Nanobody substitutions against an Ignavibacteriota nucleotidyltransferase

The target, a nucleotidyltransferase or one domain of it: MAEIPDNVKNIIEKLISKLEINQIRIDKAILFGSYAEGKYDEWSDIDLALVSKDFSGSRFYDNLKVLDAALDIDSGISPMTYLPDDFTPDNLFVRDILRKGIQIR

The starting nanobody: EVQLVESGGGLVQPGGSLRLSCAASGFTFRKYVMSWVRQAPGKGLEWVSYINRKGSRTNYADSVKGRFTISRDNSKNTLYLQMNSLRAEDTASYYCARGVSLTRIDGVWGQGTLVTVSS

Co-folded model of the target and the binder:
């Protein structure tokens, strides 16, 4: 299991807490991309899949909501938002996240 | 001083193309998500597009998806919006913004550039 830098884990947990204060309950949070694969550097984005039944279902606006919450935390957060019904292995991108990602919640 | 300056607007016929630019200065451009927002005459603000720090992930409103392309050149501190297949409903002032928050008191915005799509 890949080791996540402590600061990245703290960033993600702060974001989840802020989203939940704002009435968005996070069902799953999965780190993917370069951090999950151990191929990161100082400028790597924190690629984060977020699953919540409280999202609107418009990824455009749901991602904006997450990015707005992240403004005071870390501008490198790169969210992919999903309703639970959309976060299934039938989607090849989601399948790759489930296979390679590191589940934080 | 922190500054965003949009350019490239103008009058264009339906079906035409324009490329908007946004020159950034006074901050570390590559550290920020950047966005385009527009306001049609007499209307509220509408999110158009946003792009992550590296330029590797882009997002578009449904109204422009497939017609507009957001991009950035971090070496030139410049954000772009390529607008193709323009329609009359695309007529608006287009603003570039640092980040994605419209309501923050400390938000950084440009002055806007007017795009008019008309026969």
């Amino acid at each position: 299991m890949a080791e996540i830098p402590d600061n990245v884990k703290n960033i993600i947990e702060k974001l989840i807490s802020k989203l939940e204060i704002n009435q968005i309950r996070i069902d799953k949070a999965i780190l993917f991309g370069s951090y999950a694969e151990g191929k990161y550097d100082e400028w790597s984005d924190i690629d984060l899949a977020l699953v919540s039944k409280d999202f609107s279902g418009s990824r455009f606006y749901d991602n904006l909501k997450v990015l707005d919450a992240a403004l005071d935390i870390d501008s490198g957060i790169s969210p992919m938002t999903y309703l639970p019904d959309d976060f299934t292995p039938d989607n090849l991108f989601v399948r790759d996240i489930l296979r390679k990602g590191i589940q934080i919640r | 001083e922190v500054q965003l300056v949009e350019s490239g607007g103008g009058l264009v016929q339906p079906g035409g193309s324009l490329r908007l630019s946004c020159a950034a200065s006074g901050f570390t451009f590559r550290k920020y998500v950047m966005s385009w927002v527009r306001q049609a005459p007499g209307k509220g603000l509408e999110w158009v597009s946003y792009i992550n720090r590296k330029g590797s992930r882009t997002n578009y409103a449904d109204s422009v998806k497939g017609r507009f392309t957001i991009s950035r050149d971090n070496s030139k501190n410049t954000l772009y919006l390529q607008m193709n297949s323009l329609r009359a409903e695309d007529t608006a002032s287009y603003y570039c913004a640092r980040g994605v928050s419209l309501t923050r008191i400390d938000g950084v915005w440009g002055q806007g550039t007017l795009v008019t799509v008309s026969s």

The site includes a helical face of the target (Phe60, Asn63, Leu64, Lys65, Leu67, Asp68, Leu71), an acidic loop from Asp41 to Asp45 containing Trp43, a loop from Asp74 to Gly76, and strand residues such as Asp47, Ser78 and Met80. Both chains are numbered sequentially, without an antibody numbering scheme. All structures and binding outcomes here are computed, and none is measured.

Each candidate makes substitutions in the nanobody and is compared with the working design, the best so far. At first this is the starting sequence, which has no reliable predicted placement on the target.

Problem. What follows from R57K + S101H, in CDR2 and CDR3 respectively?

Solution. The pair is predicted to be neutral. Lysine keeps the positive charge and histidine adds a ring, but the nanobody's placement stays uncertain, so no contact can be assigned to either.

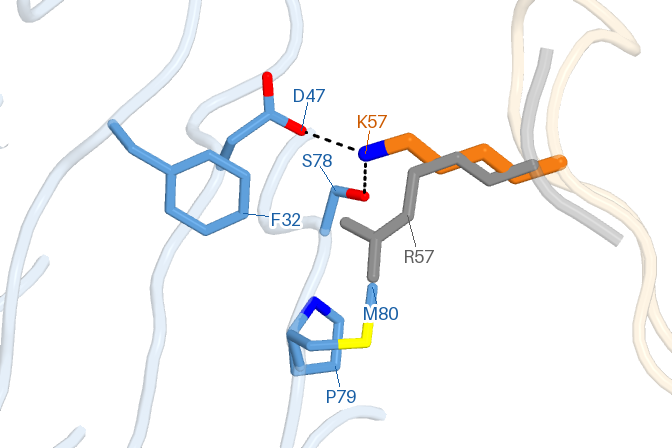
R57K near target Phe32, Asp47 and Met80, with the old side chain gray, the new one orange and target residues blue. Here and below, any dashes link polar atoms that lie close in one sampled model; a bond that most other predictions lack is treated as absent in the text.

Problem. How does R30K + V100I, in CDR1 and CDR3, compare?

Solution. The modelled interaction is about the same. Binder Ile100 now rests against target Leu64, Leu67 and Asp68, a largely greasy setting that suits isoleucine, while binder Lys30 finds no consistent partner. These contacts bring no overall gain, and the candidate is set aside.

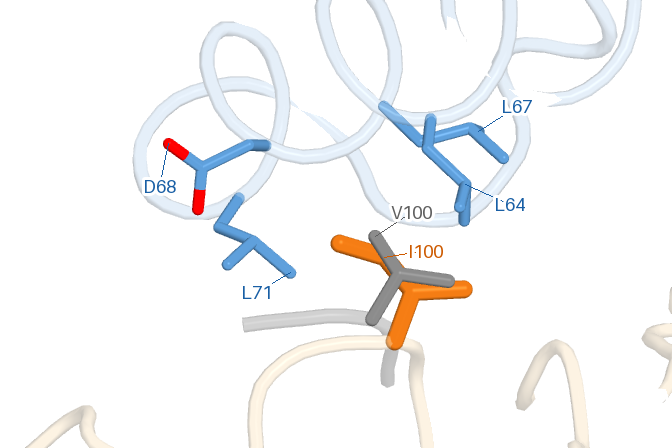
V100I beside target Leu64, Leu67, Asp68 and Leu71.

Problem. K31V + K54H + R57Q replaces three basic residues in CDR1 and CDR2. What is the effect?

Solution. The calculation shows no preference. The pose is unresolved before and after, so shedding this positive charge is not enough to settle it.

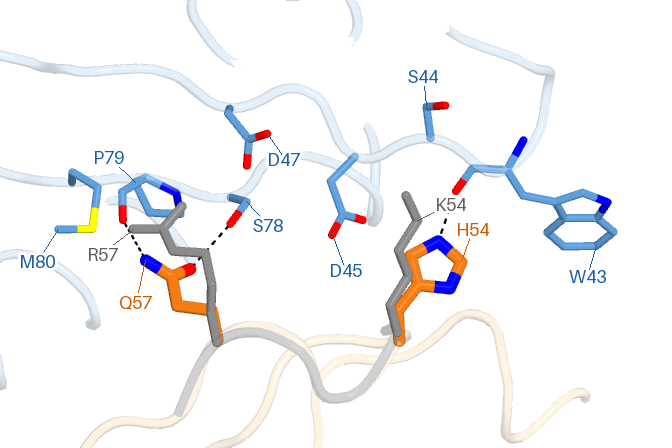
R57Q and K54H with target Trp43, Asp45, Asp47 and Met80.

Problem. What happens with Y50L + R53E in CDR2, together with S101R in CDR3?

Solution. This candidate underperforms in silico. It removes an aromatic ring, reverses one charge and adds another. Glutamate could be unwelcome near so acidic a site, but without a trustworthy pose that is conjecture.

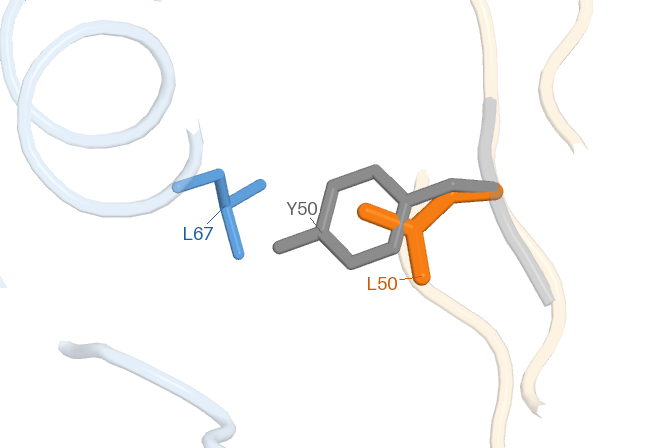
Y50L near target Leu67, with the old binder laid onto the new pose.

Problem. How does Y50V + R57S, which shortens two CDR2 side chains, fare?

Solution. It is disfavored by the calculation. Both new residues offer less surface for contact, though neither model is dependable enough to show what is lost.

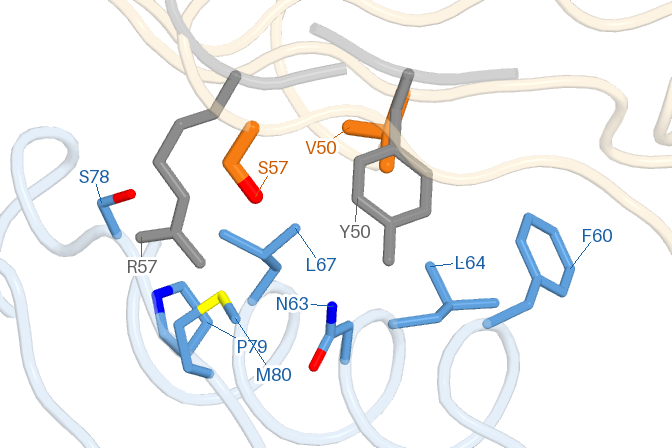
Y50V and R57S with target Phe60, Leu64, Leu67 and Met80.

Problem. Y50L + R53S tries leucine again, now with a small neutral residue at 53. What results?

Solution. The modelled interaction gets weaker, again without a defined pose. An acid at binder position 53 is therefore not required for a decline. Losing Tyr50, Arg53 or both may be responsible.

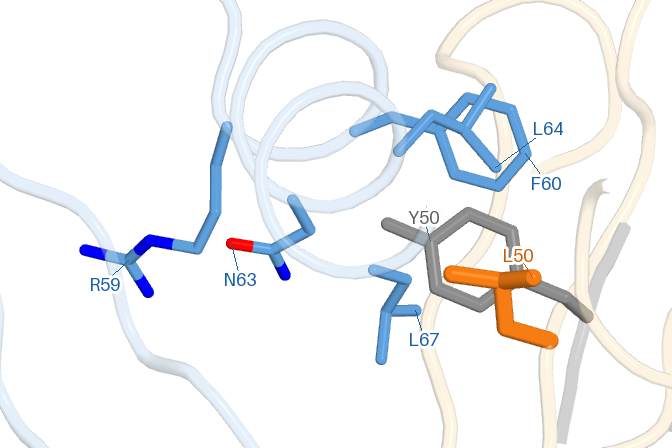
Y50L near target Phe60, Asn63, Leu64 and Leu67.

Problem. What does Y50G + R57Q do in CDR2?

Solution. It is predicted to be deleterious, and no firm contacts are available to explain why. Still, R57Q was part of an earlier neutral candidate, whereas every candidate lacking binder Tyr50 has lost ground. That pattern suggests the tyrosine matters.

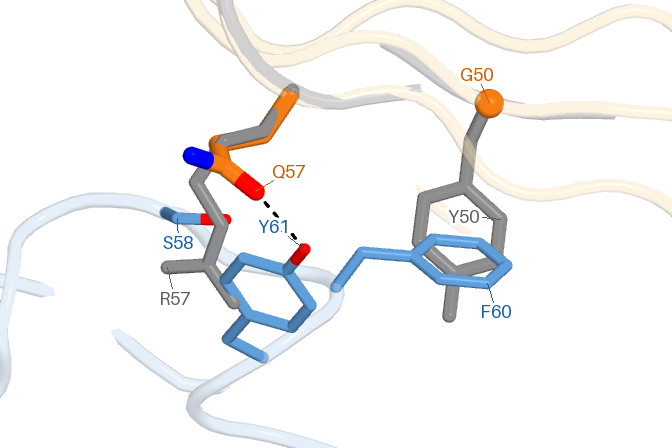
R57Q and Y50G with target Ser58, Phe60 and Tyr61, the old binder laid onto the new pose.

Problem. S101T adds one methyl group to CDR3. How does the calculation respond?

Solution. The substitution is favored, and the candidate becomes the working design. The nanobody now adopts a credible pose, with its Thr101 just grazing target Asp68 and Leu71. So light a contact hardly explains the gain. The branched side chain may instead help by restricting the loop's shape.

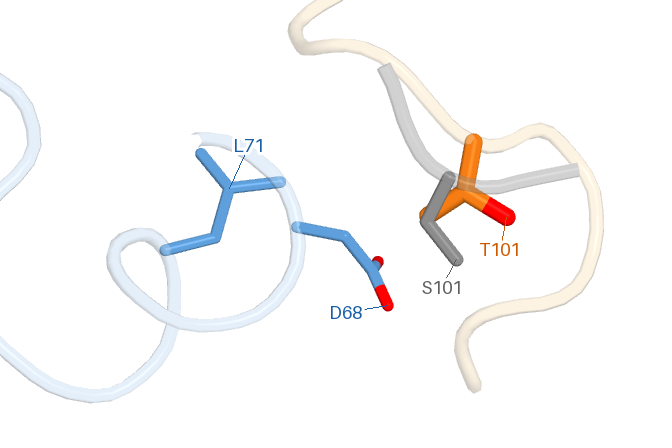
S101T beside target Asp68 and Leu71.

Problem. Y32W + V33L + T101S enlarges two CDR1 residues and restores serine in CDR3. What is the outcome?

Solution. The modelled interaction gets much stronger. Binder Tyr32 had no regular partner, whereas Trp32 lies against target Ser75. Binder Val33 only brushed target Leu67 and Ser75, while Leu33 presses on Leu67 and forms a backbone-to-backbone hydrogen bond with Ser75. Binder Ser101 touches the helix as lightly as threonine did.

Elsewhere, binder Thr28 meets target Trp43, binder Asn52 meets target Asp45, and binder Arg53 trades its salt bridge with Asp45 for a backbone hydrogen bond. Binder Tyr50 loses a hydrogen bond to the backbone of target Phe60. Larger hydrophobic side chains plausibly seat CDR1 more snugly, though no single substitution can be credited. All three enter the working design.

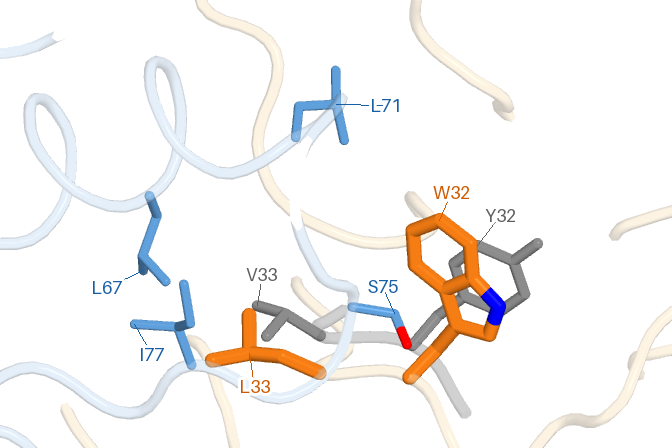
V33L and Y32W with target Leu67, Leu71, Ser75 and Ile77.

Problem. What comes of W32Y in CDR1 joined to CDR2 changes, as W32Y + K54G + R57N?

Solution. The combination is disfavored by the calculation. Binder Tyr32 still touches target Ser75, and Gly54 keeps the backbone hydrogen bond to target Asp45. Binder Arg57 lay against target Phe32 and formed a salt bridge with Asp47. Asn57 instead hydrogen bonds to target Ser78 and the Pro79 backbone, and binder Asn52 also gains a bond to Ser78. The smaller ring, the lost lysine charge or asparagine's short reach could each contribute to the decline.

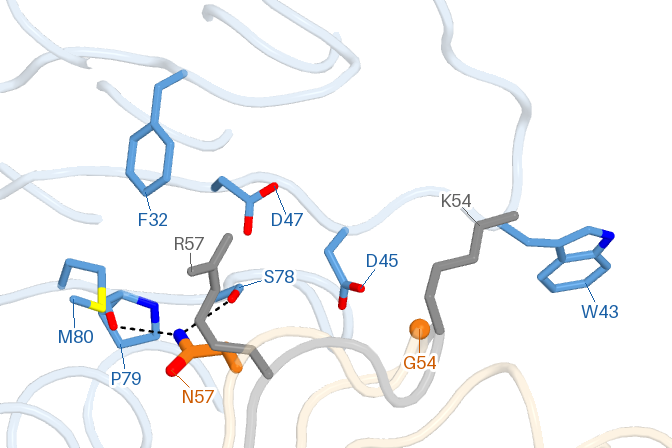
R57N and K54G with target Phe32, Asp45, Asp47, Ser78 and Pro79.

Problem. L33V + Y50I + L102K alters one residue in each CDR. How does it compare?

Solution. It underperforms badly in silico, and the pose becomes uncertain. In the working design, binder Leu33 contacts target Leu67 and Ser75. Binder Tyr50 spans target Phe60, Leu64 and Leu67 and hydrogen bonds to Asn63, while binder Leu102 leans on target Asp68 and bonds to it through its own backbone. Disturbing all three probably removes too much of the hold on the helix.

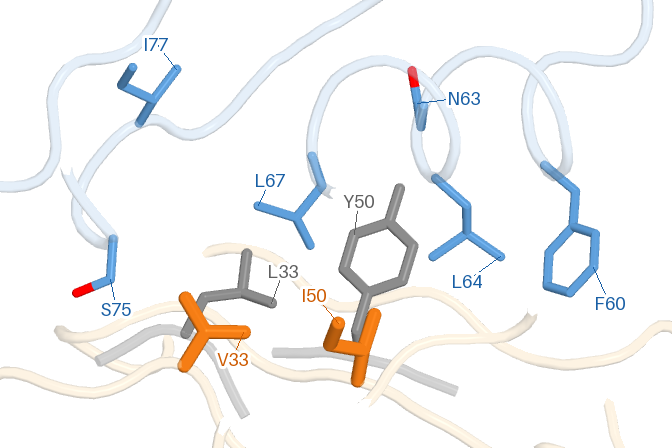
Y50I and L33V with target Phe60, Asn63, Leu64, Leu67 and Ser75.

Problem. What is the effect of Y50R + R57W + G99M, across CDR2 and CDR3?

Solution. It is predicted to be strongly deleterious, with no dependable pose left. Arginine puts a charge where binder Tyr50 covered hydrophobic residues, tryptophan cannot keep the salt bridge to target Asp47, and methionine adds bulk where binder Gly99 skimmed target Leu71. Any of these could be the cause.

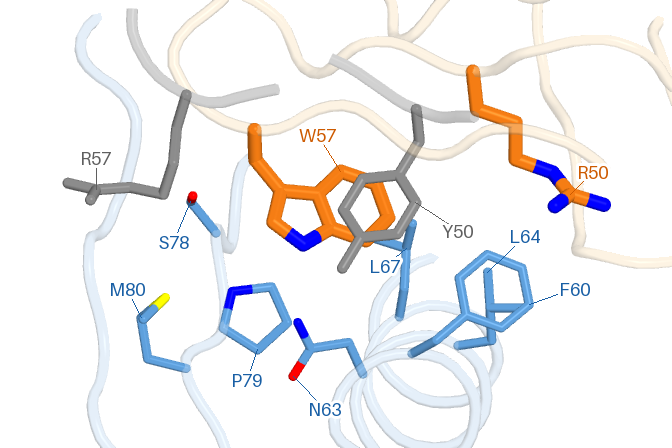
R57W and Y50R with target Phe60, Leu64, Leu67 and Met80.

Problem. K31V + Y50F + R98W makes a residue in each CDR more hydrophobic. What follows?

Solution. The modelled interaction gets much weaker. Binder Val31 keeps the contact with target Trp43 and the backbone bond to Ser75. Binder Phe50 covers the same helical residues as tyrosine but, lacking the hydroxyl, cannot bond to target Asn63. Binder Trp98 has no stable contact, where arginine had grazed target Leu71.

The binder also loses the contacts of Thr28 with Trp43 and Val100 with Leu64, along with the Leu33 backbone bond to Ser75. New links from binder Arg57, Asn59 and Ser101 to target Phe93, Asn63 and Asp68, respectively, do not compensate. The hydroxyl may matter, but Trp98 could equally have shifted the loops.

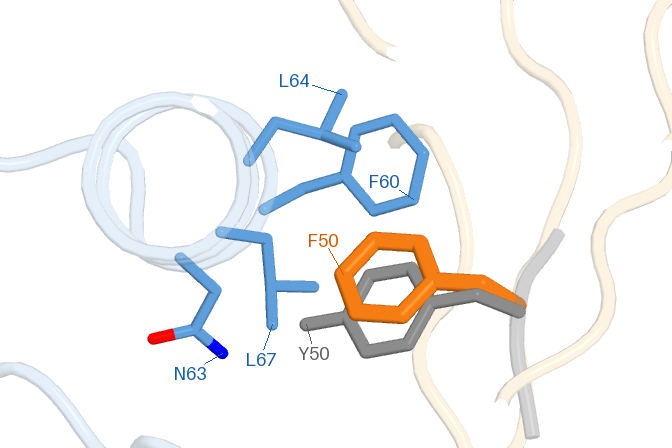
Y50F against target Phe60, Asn63, Leu64 and Leu67.

Problem. How does S101D, alone in CDR3, affect the working design?

Solution. The calculation disfavors it heavily. Binder Ser101 sat lightly by target Asp68 and Leu71. Asp101 settles against Leu71, as do binder Val100 and Arg104, and binder Tyr50 regains its bond to the Phe60 backbone. However, binder Leu102 loses both its packing and its hydrogen bond with Asp68, and Leu33 loses its bond to Ser75. A likely reading is that the new carboxylate and target Asp68 repel each other, displacing CDR3.

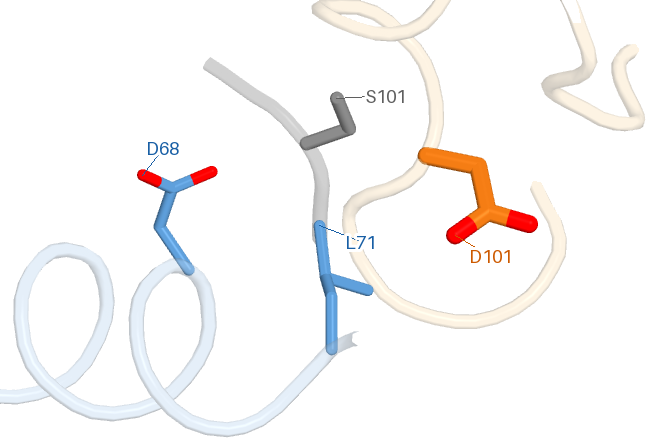
S101D beside target Asp68 and Leu71.

Problem. K31A + R57Q removes a positive charge from each of CDR1 and CDR2. What happens?

Solution. The candidate outperforms in silico and becomes the working design. Binder Ala31 keeps the contact with target Trp43 and the backbone bond to Ser75, so neither needs a long side chain. Binder Gln57 replaces arginine's salt bridge to target Asp47 with a hydrogen bond and rests on Met80 instead of Phe32. Binder Asn52 gains a bond to target Ser78.

Glutamine may fit this strand surface well, reaching Asp47 where asparagine did not. The credit belongs to the pair, however, and R57Q brought no gain in earlier candidates that lacked a settled pose.

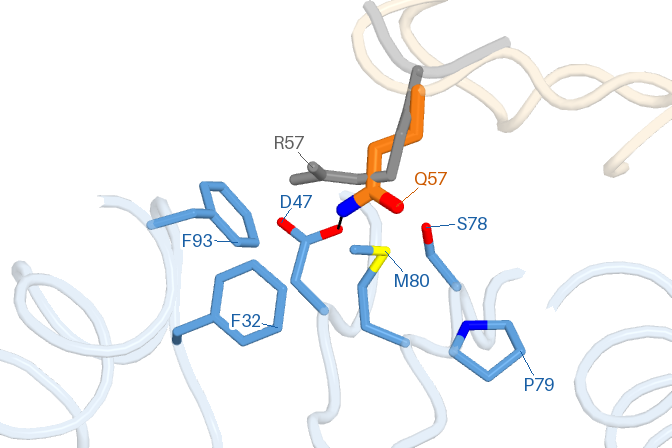
R57Q with target Phe32, Asp47, Ser78 and Met80.

Problem. What does R30V + S56G, in CDR1 and CDR2, change?

Solution. It is predicted to be neutral, so the working design stays. Binder Val30 touches target Trp43 as arginine did, and Gly56 gives up only serine's faint contact with target Asp45. Binder Tyr50, Arg53 and Asn59 gain links to target Phe60, Trp43 and Asn63, respectively, while Val100 leaves the helical leucines and Leu33 loses its backbone bond to Ser75. That bond, also missing from some much poorer candidates, is apparently not decisive by itself.

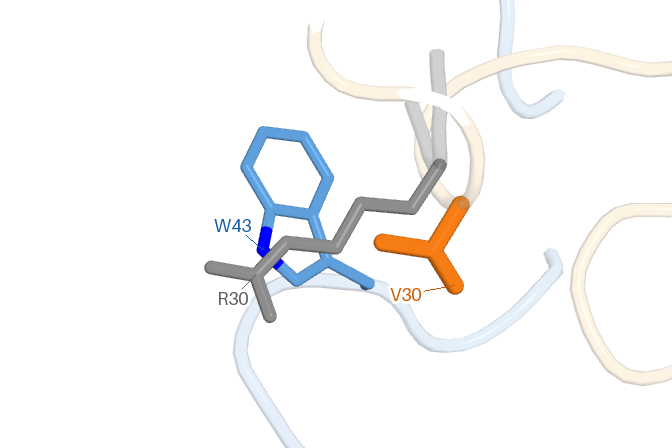
R30V beside target Trp43.

The best design overall carries K31A + Y32W + V33L + R57Q. It has a confidently modelled interface and is predicted to bind far better than the start.

Its sequence: EVQLVESGGGLVQPGGSLRLSCAASGFTFRAWLMSWVRQAPGKGLEWVSYINRKGSQTNYADSVKGRFTISRDNSKNTLYLQMNSLRAEDTASYYCARGVSLTRIDGVWGQGTLVTVSS

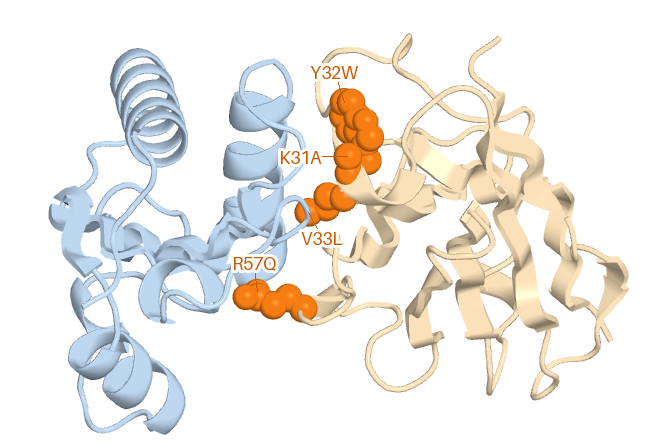
The whole final complex, with the target pale blue, the binder pale orange and side chains that differ from the start as orange spheres.

On the target's helix, the predictions favor hydrophobic cover for Phe60, Leu64 and Leu67. Binder Tyr50 is central, offering a ring for packing and a hydroxyl for Asn63, supported by Leu33, Val100, Leu102 and framework Trp47. Alongside, they favor bulky Trp32 against target Ser75, while alanine suffices at binder position 31, next to target Trp43.

On the acidic side, the favored design is polar. Binder Arg53 pairs with target Asp74 and binder Lys54 with Asp41, while binder Asn52 hydrogen bonds to Asp45 and Ser78, and neutral Gln57 to Asp47. Binder positions 30 and 56 appear tolerant, and position 101 does well with serine or threonine.

The clearest thing to avoid is aspartate at binder position 101, near target Asp68. The predictions also argue against replacing Tyr50, since every such candidate fared worse, although each carried other substitutions too.